The target was the bacterial mobilisation protein MobC.

Target sequence: MSGKRDRTNELKVFLSDNEQYVLDEKVKTSHMRNKSEYIRHMILYGYVYDIDYNGLKEYNYQIAALGRNINMIRERIMKTGNAYEEDLNEIKELMDKIWHTHESMLSKVPLQKL

Starting binder sequence: DAIDEAKEALRHLKNIFKNPMEIAEVLGIDLDEEVVEEMKDFIEAVDELEDDDDDDDDDDDEELLSLIIFLFEGTPLALYLLRKLFSQ

Computed backbone of the complex, before any changes:
């Protein structure tokens, strides 16, 4: 920039009382100089996301199931020194399901970076 | 409740991540030292997130976003380590 004003566009937005309060508190805790600086930072580097809550619940069940199977295998290994092939195959299948669920959730969470 | 769900997911993921060393020792599986270091760093990061974020003043929306980002970044690492462990 040549030292002239390079911001020539104006945006007007109306905020509710709650939204105004939240904005003021976020600006204060951000330690940014003013509201305009905070807003520009969020436009450039902030995230807009839409989390699939049902997908997250499914992810939780799959991860918990994997954890239980790994713990069962650990207990058998500590007692017998061996793991069963069926248990290992179940773990592989659960890992594939978790990966698929993860990819599905990731495609629904828009990441905006400049 | 979305925050609670994300926290539970991280706890489950951490728990999966804690036992690979015992399994590797008993089965005689060599884990790459770099992979082991990354496992330890991940567990520490989850522990710090669980301890520090419960009562901070400025963490409402940022807490949920932080948890989701950490979950998305941590899942590939956890699955990679588990695949390495169980691909024998």
């Amino acid at each position: 920039m040549s030292g002239k004003r390079d911001r020539t566009n104006e945006l007007k937005v109306f905020l509710s009382d709650n939204e105004q309060y939240v904005l003021d508190e976020k600006v204060k805790t951000s330690h940014m100089r003013n509201k305009s600086e905070y807003i520009r930072h969020m436009i450039l580097y902030g995230y807009v996301y839409d989390i699939d809550y049902n997908g997250l619940k499914e992810y939780n069940y799959q991860i918990a199931a994997l954890g239980r199977n790994i713990n069962m295998i650990r207990e058998r290994i500590m007692k017998t020194g061996n793991a069963y092939e069926e248990d290992l195959n179940e773990i592989k299948e659960l890992m594939d399901k978790i990966w698929h669920t993860h990819e599905s959730m990731l495609s629904k969470v828009p990441l905006q970076k400049l | 409740d979305a925050i609670d769900e994300a926290k539970e997911a991280l706890r489950h993921l951490k728990n999966i991540f804690k036992n690979p060393m015992e399994i590797a020792e008993v089965l005689g599986i060599d884990l790459d030292e770099e992979v082991v270091e990354e496992m330890k760093d991940f567990i520490e990061a989850v522990d710090e997130l669980e301890d520090d974020d419960d009562d901070d003043d400025d963490d409402d929306d940022e807490e949920l976003l932080s948890l989701i980002i950490f979950l998305f970044e941590g899942t590939p690492l956890a699955l990679y380590l588990l695949r390495k462990l169980f691909s024998q």

All structures and outcomes here were predicted computationally, and none has been tested by experiment.

## Mutant 1

The binder's first helix received A to M at position 2 and V to I at position 26, and computed binding went up. A2 had only grazed target Y53 and L56, whereas M2 lay against both. I26 kept the valine's contacts with target I77 and M78. The longer methionine probably covered more nonpolar surface, though neither edit was tested alone. This mutant became the incumbent, the design on which further edits were made.

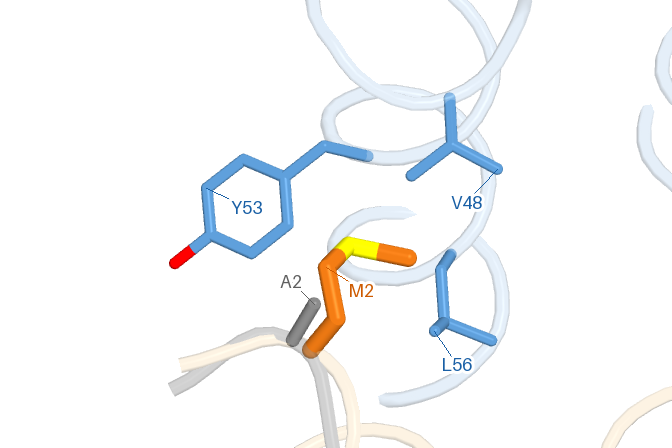
A to M at position 2 near target V48, Y53 and L56, with the old side chain gray, the new one orange and target residues blue. These views use one predicted model apiece and draw its polar contacts as dashes; only those that persist from model to model count as bonds in the text.

## Mutant 2

With E to R at position 5, E to A at position 8, I to W at position 16 and F to E at position 86, computed binding fell sharply. No reliable bound arrangement emerged. In the incumbent, I16 lay against target I63, L66, G67 and I70, and F86, on the third helix, against target L88 and I91. Crowding the first patch or bringing charge to the second may have hurt.

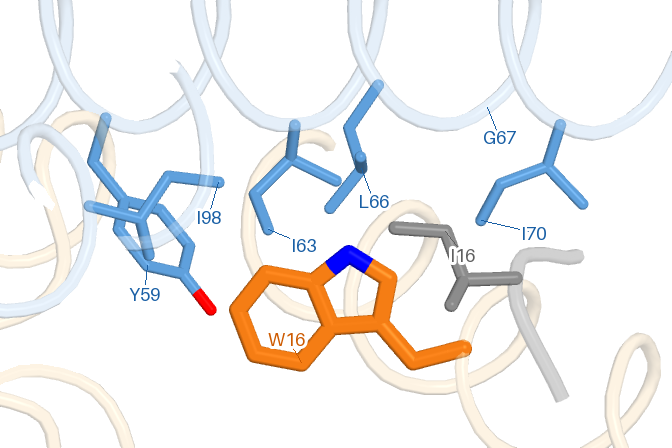
I to W at position 16, overlaid on the incumbent's pose near target I63, L66, G67 and I70.

## Mutant 3

Two first-helix edits, A to Q at position 9 and E to L at position 22, gave a design predicted to bind far worse. Its placement was uncertain. A9 had fitted against target Y59 and N60, where glutamine may have lacked room, and leucine could not replace the salt bridge from E22 to target R74.

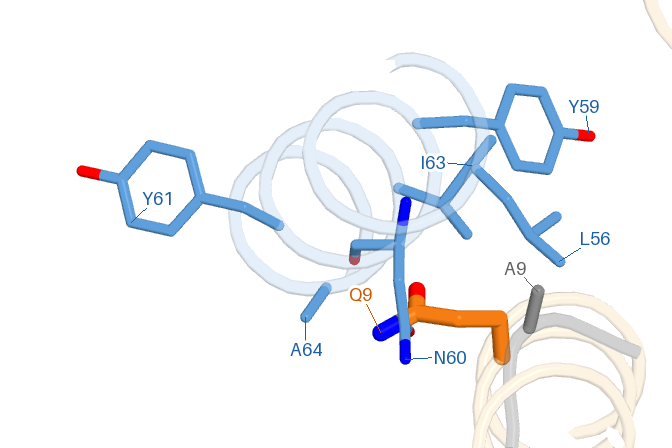
A to Q at position 9, overlaid on the incumbent's pose near target Y59, N60 and I63.

## Mutant 4

M to L at position 2, L to K at position 27, L to A at position 65 and R to A at position 83 lowered computed binding. The new contacts could not be trusted. Of the old residues, M2 had touched target Y53 and L56, L27 target I77, and R83 target M95, so the edits put three separate patches at risk. Binder L65 had no consistent partner.

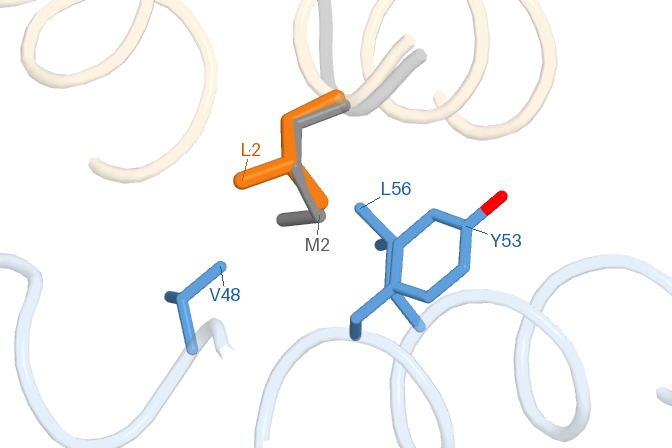
M to L at position 2, overlaid on the incumbent's pose near target Y53 and L56.

## Mutant 5

A to Q at position 9 was paired with R to W at position 83, and computed binding went down. The binder had no dependable placement. Both edits added bulk at existing contacts, one by target Y59 and N60 and the other by target M95, so either could have caused crowding.

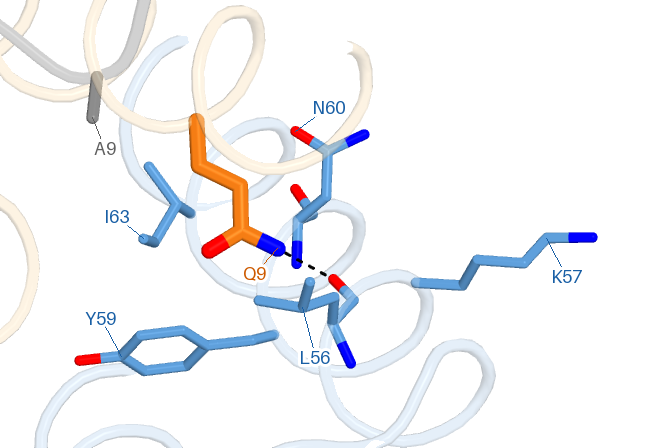
A to Q at position 9, with target L56, Y59, N60 and I63.

## Mutant 6

After D to Q at position 1, A to V at position 9, I to R at position 16 and L to I at position 65, the design was predicted to bind much worse. It could not be placed reliably. Binder D1 and L65 had made little contact, so suspicion fell on the branched valine beside target Y59 and the charge introduced by nonpolar target I63, L66 and I70.

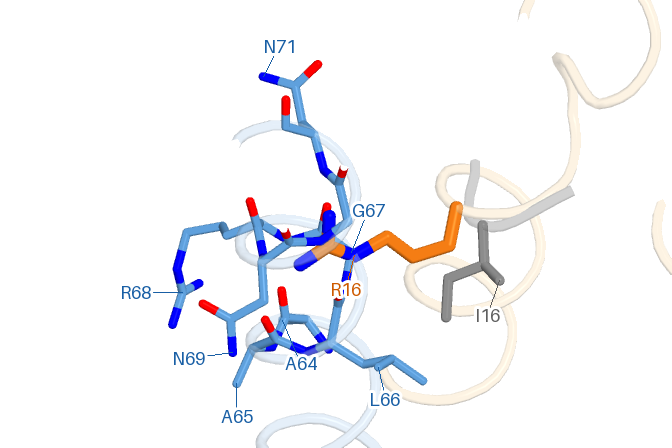
I to R at position 16, overlaid on the incumbent's pose near target L66, G67 and I70.

## Mutant 7

E to S at position 8 and P to A at position 20, both in the first helix, sent computed binding up sharply. E8 had simply rested against target N60, but S8 hydrogen-bonded to it, and binder H12 and A9 gained hydrogen bonds there too, the latter involving backbone. A20 touched target I70 less than P20 had. Proline disrupts helical hydrogen bonding, so its removal may have helped the helix settle. Both edits entered the incumbent, their contributions unresolved.

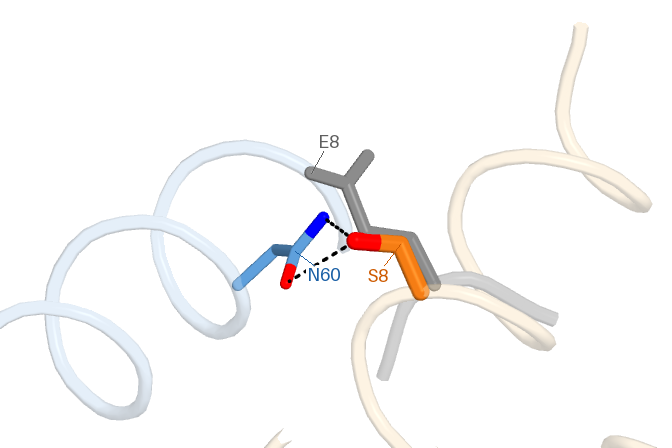
E to S at position 8, beside target N60.

## Mutant 8

E to A at position 5 and P to L at position 76 left computed binding about the same. A5 kept only target L56, giving up Y53, K57 and a hydrogen bond to N60. On the third helix, L76 pressed against target W99 and H102, which proline had only brushed. Gain and loss may have cancelled, although the binder also shifted. The incumbent stayed.

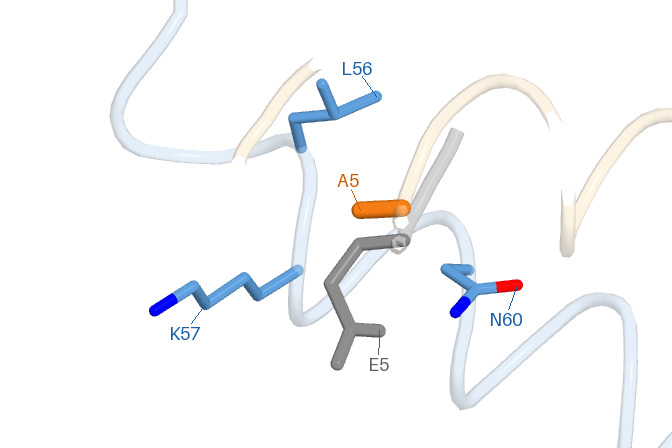
E to A at position 5, with target L56, K57 and N60.

## Mutant 9

The third helix took E to Q at position 62, L to S at position 79, Y to L at position 80 and F to K at position 86, and computed binding dropped steeply. S79 and L80 largely lost hold of target W99, while K86 met target K92 in place of I91 and M95. The binder shifted, and its R83 lost a salt bridge to target D96. Reduced nonpolar contact was a likely cause.

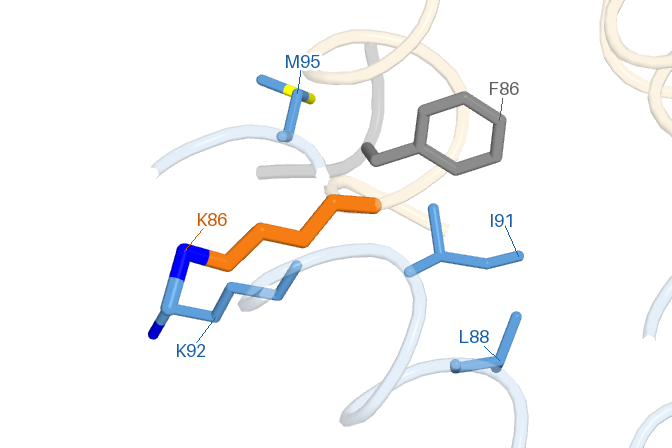
F to K at position 86, with target L88, I91, K92 and M95.

## Mutant 10

With H to D at position 12 and F to E at position 86, the binder was predicted to bind far worse. D12 stayed against target A64 but lost the histidine's hydrogen bond to target N60, and binder S8 lost its bond too. E86 left target I91 and M95 for K92. The opposite charge nearby apparently did not make up for these losses.

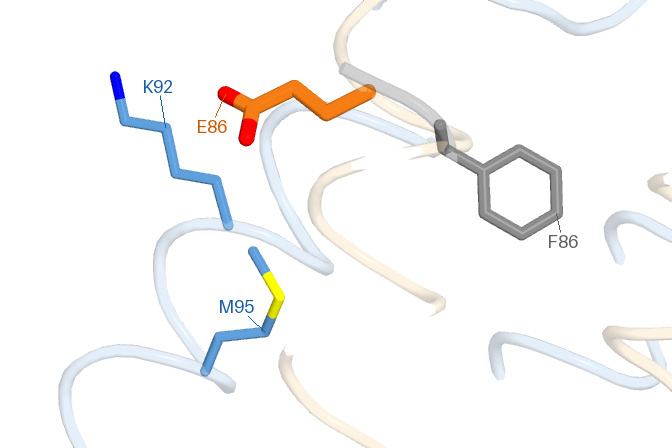
F to E at position 86, with target K92 and M95.

## Mutant 11

L to I at position 27 and E to Y at position 73 made little difference to computed binding. I27 added target I77 to the existing contact with target A83. On the third helix, Y73 exchanged a salt bridge to target K26 and a hydrogen bond to target Y49 for contact with target V109. The trades seemed to balance, and neither edit was kept.

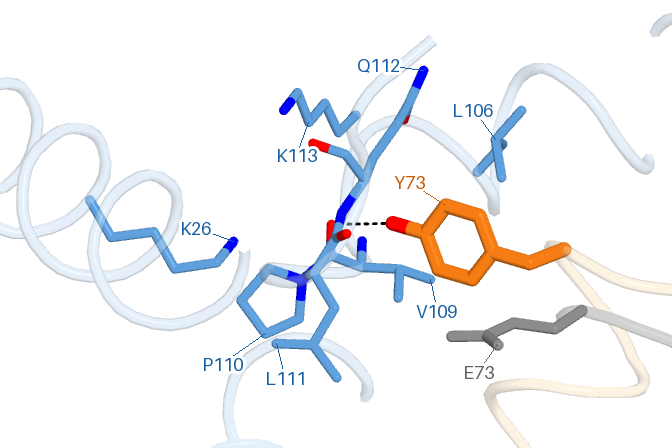
E to Y at position 73, with target K26, L106 and V109.

## Mutant 12

S to T at position 8, N to E at position 19, L to W at position 27 and Y to M at position 80 drove computed binding far down. T8 still touched target N60, and E19 target N71 and R74, but the hydrogen bonds at both sites were gone. W27 gained target I77, while M80 lost target W99. The polar sites may have needed a precise side-chain shape.

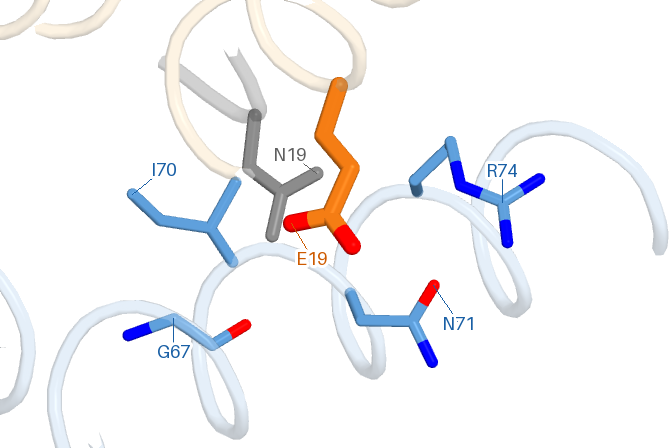
N to E at position 19, with target I70, N71 and R74.

## Mutant 13

The edits were N to D at position 19, I to L at position 68, T to V at position 75 and L to I at position 82, and computed binding rose. D19 kept a hydrogen bond to target N71 and formed a salt bridge with target R74. Aspartate adds charge at asparagine's length, which may have suited this site better than the longer glutamate.

On the third helix, L68 still only skimmed target I51, V75 loosened contact with target H102, and I82 stayed against target M95. D19 was thus a plausible but unproven source of the gain. All four edits passed into the incumbent.

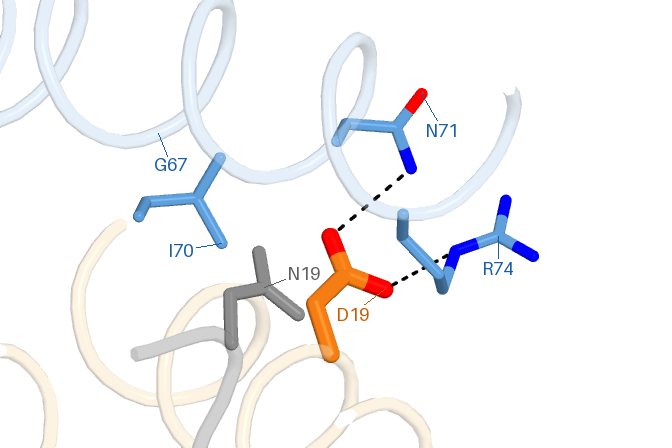
N to D at position 19, with target I70, N71 and R74.

## Mutant 14

Combining E to R at position 5, H to Y at position 12, F to Y at position 72 and F to M at position 86 brought computed binding down a long way. R5 lost the hydrogen bond to target N60 and put positive charge near target K57. The other three residues each touched more of the target, so repulsion was a reasonable suspect, alongside the lost bond from binder D19 to target N71.

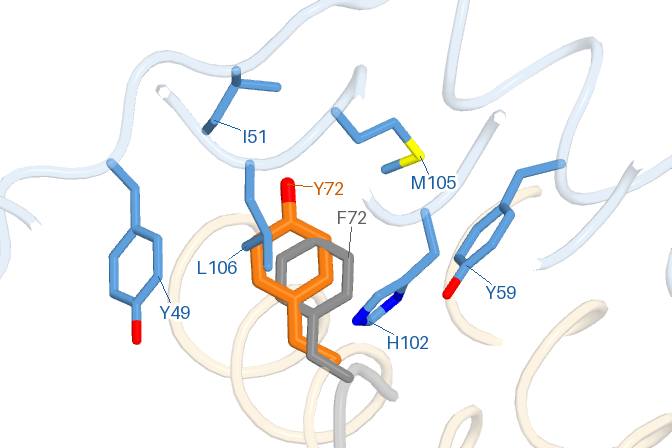
F to Y at position 72, with target Y49, H102, M105 and L106.

## Mutant 15

A design carrying M to T at position 2, L to M at position 68, R to K at position 83 and Q to Y at position 88 was predicted to bind worse. The short, polar T2 only grazed target Y53 and L56. M68 gained target Y49 and I51, and K83 traded target M95 for W99 and a salt bridge to D96, but these apparently did not compensate. The terminal Y88 found no steady partner.

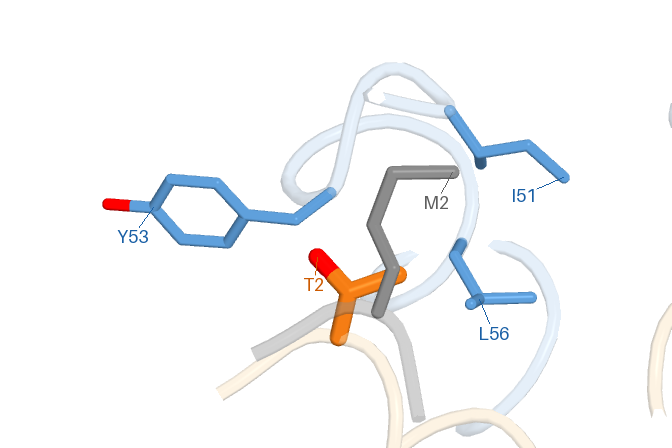
M to T at position 2, with target I51, Y53 and L56.

## Mutant 16

D to S at position 1, M to A at position 2, H to N at position 12 and L to K at position 27 reduced computed binding. S1, like the aspartate, hardly reached target Y53, and A2 gave up methionine's close fit with target D52, Y53 and L56. N12 gained a hydrogen bond to target N60, but K27 set a charged side chain against nonpolar target I77. Either A2 or K27 could have been costly.

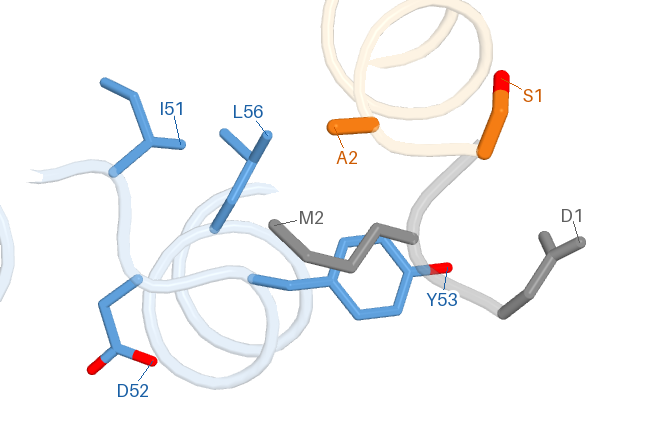
M to A at position 2 and D to S at position 1, with target D52, Y53 and L56.

## Mutant 17

On the third helix, L to F at position 71 and V to A at position 75 took computed binding down. Leucine had made only light contact, while F71 engaged target L56, Y59, H102 and M105. A75, like valine, scarcely met target H102. Elsewhere, binder A9 lost its backbone hydrogen bond to target N60, F72 lost target M105, and R83 lost target M95. The ring may have won its contacts by displacing others.

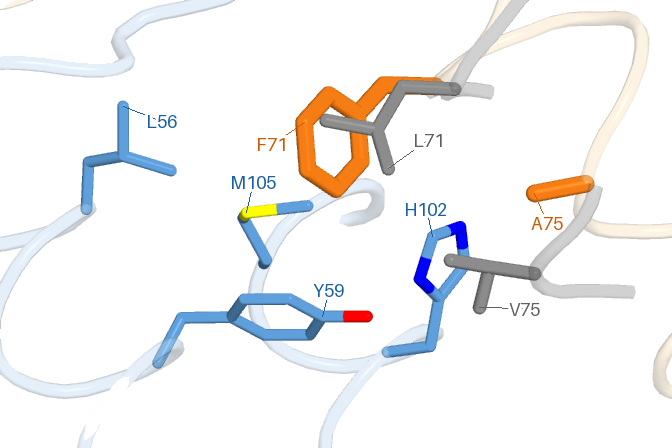
L to F at position 71 and V to A at position 75, with target L56, Y59, H102 and M105.

## Mutant 18

Following E to Q at position 5, A to E at position 6, L to H at position 27 and F to W at position 86, computed binding fell heavily. Q5 kept the glutamate's contacts, E6 met target L56, H27 reached target A83, Y84 and L88, and W86 added target I91. Binder D19 lost its hydrogen bond to target N71, and binder P76 and R83 lost contacts, but this did not clearly explain so large a fall.

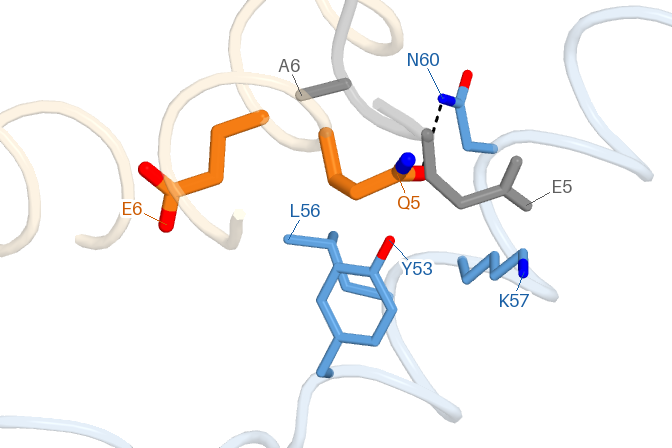
E to Q at position 5 and A to E at position 6, with target Y53, L56, K57 and N60.

## Mutant 19

E to F at position 5 and L to Y at position 79 yielded a binder predicted to bind worse. F5 kept the same neighbours, but its ring could not hydrogen-bond to target N60. Y79 stayed on target W99 and exchanged target I98 for M95. Mutant 8 had lost the same hydrogen bond without net cost, so the added aromatic bulk may also have mattered.

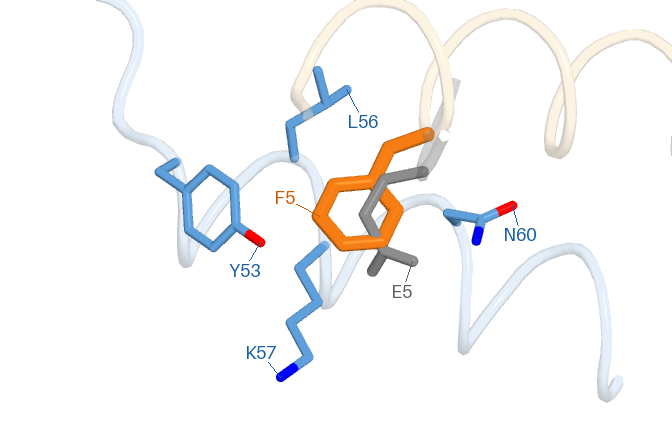
E to F at position 5, with target Y53, L56, K57 and N60.

## Final design

Mutant 13 was the best overall and was predicted to bind far better than the starting design. It carried M2 and I26 from mutant 1, S8 and A20 from mutant 7, and its own D19, L68, V75 and I82.

Final binder sequence: DMIDEAKSALRHLKNIFKDAMEIAEILGIDLDEEVVEEMKDFIEAVDELEDDDDDDDDDDDEELLSLLIFLFEGVPLALYLIRKLFSQ

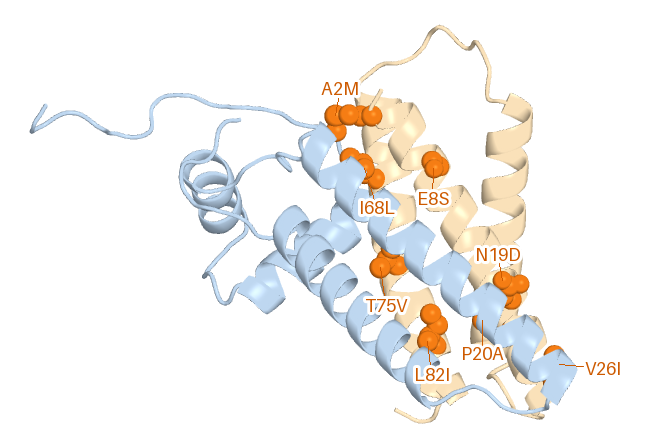
The final complex, with the target pale blue, the binder pale orange and side chains that differ from the start as orange spheres.

## What the target favored

The predictions favored a first helix with nonpolar ends and well-fitted polar groups between them. At the ends, binder M2 covered target Y53 and L56, and I26 covered target I77 and M78. Binder E5, S8 and the small A9 hydrogen-bonded to target N60, while the acidic D19 and E22 paired with target R74. Nonpolar binder L13, I16 and I23 lined the same face, with alanine replacing proline at position 20.

On the third helix, they favored mostly nonpolar contacts: F72 against target I51, M105 and L106, L79 against target I98 and W99, I82 against target M95, and F86 against target L88.

Because edits always came in groups, the cautions remained inferences. The predictions argued against enlarging binder A9, replacing M2, I16 or F86, placing positive charge beside target K57, or bringing charge to the nonpolar patches. Larger aromatic side chains often added contacts without raising computed binding, and preserving hydrogen bonds to target N60 and N71 appeared the safer course.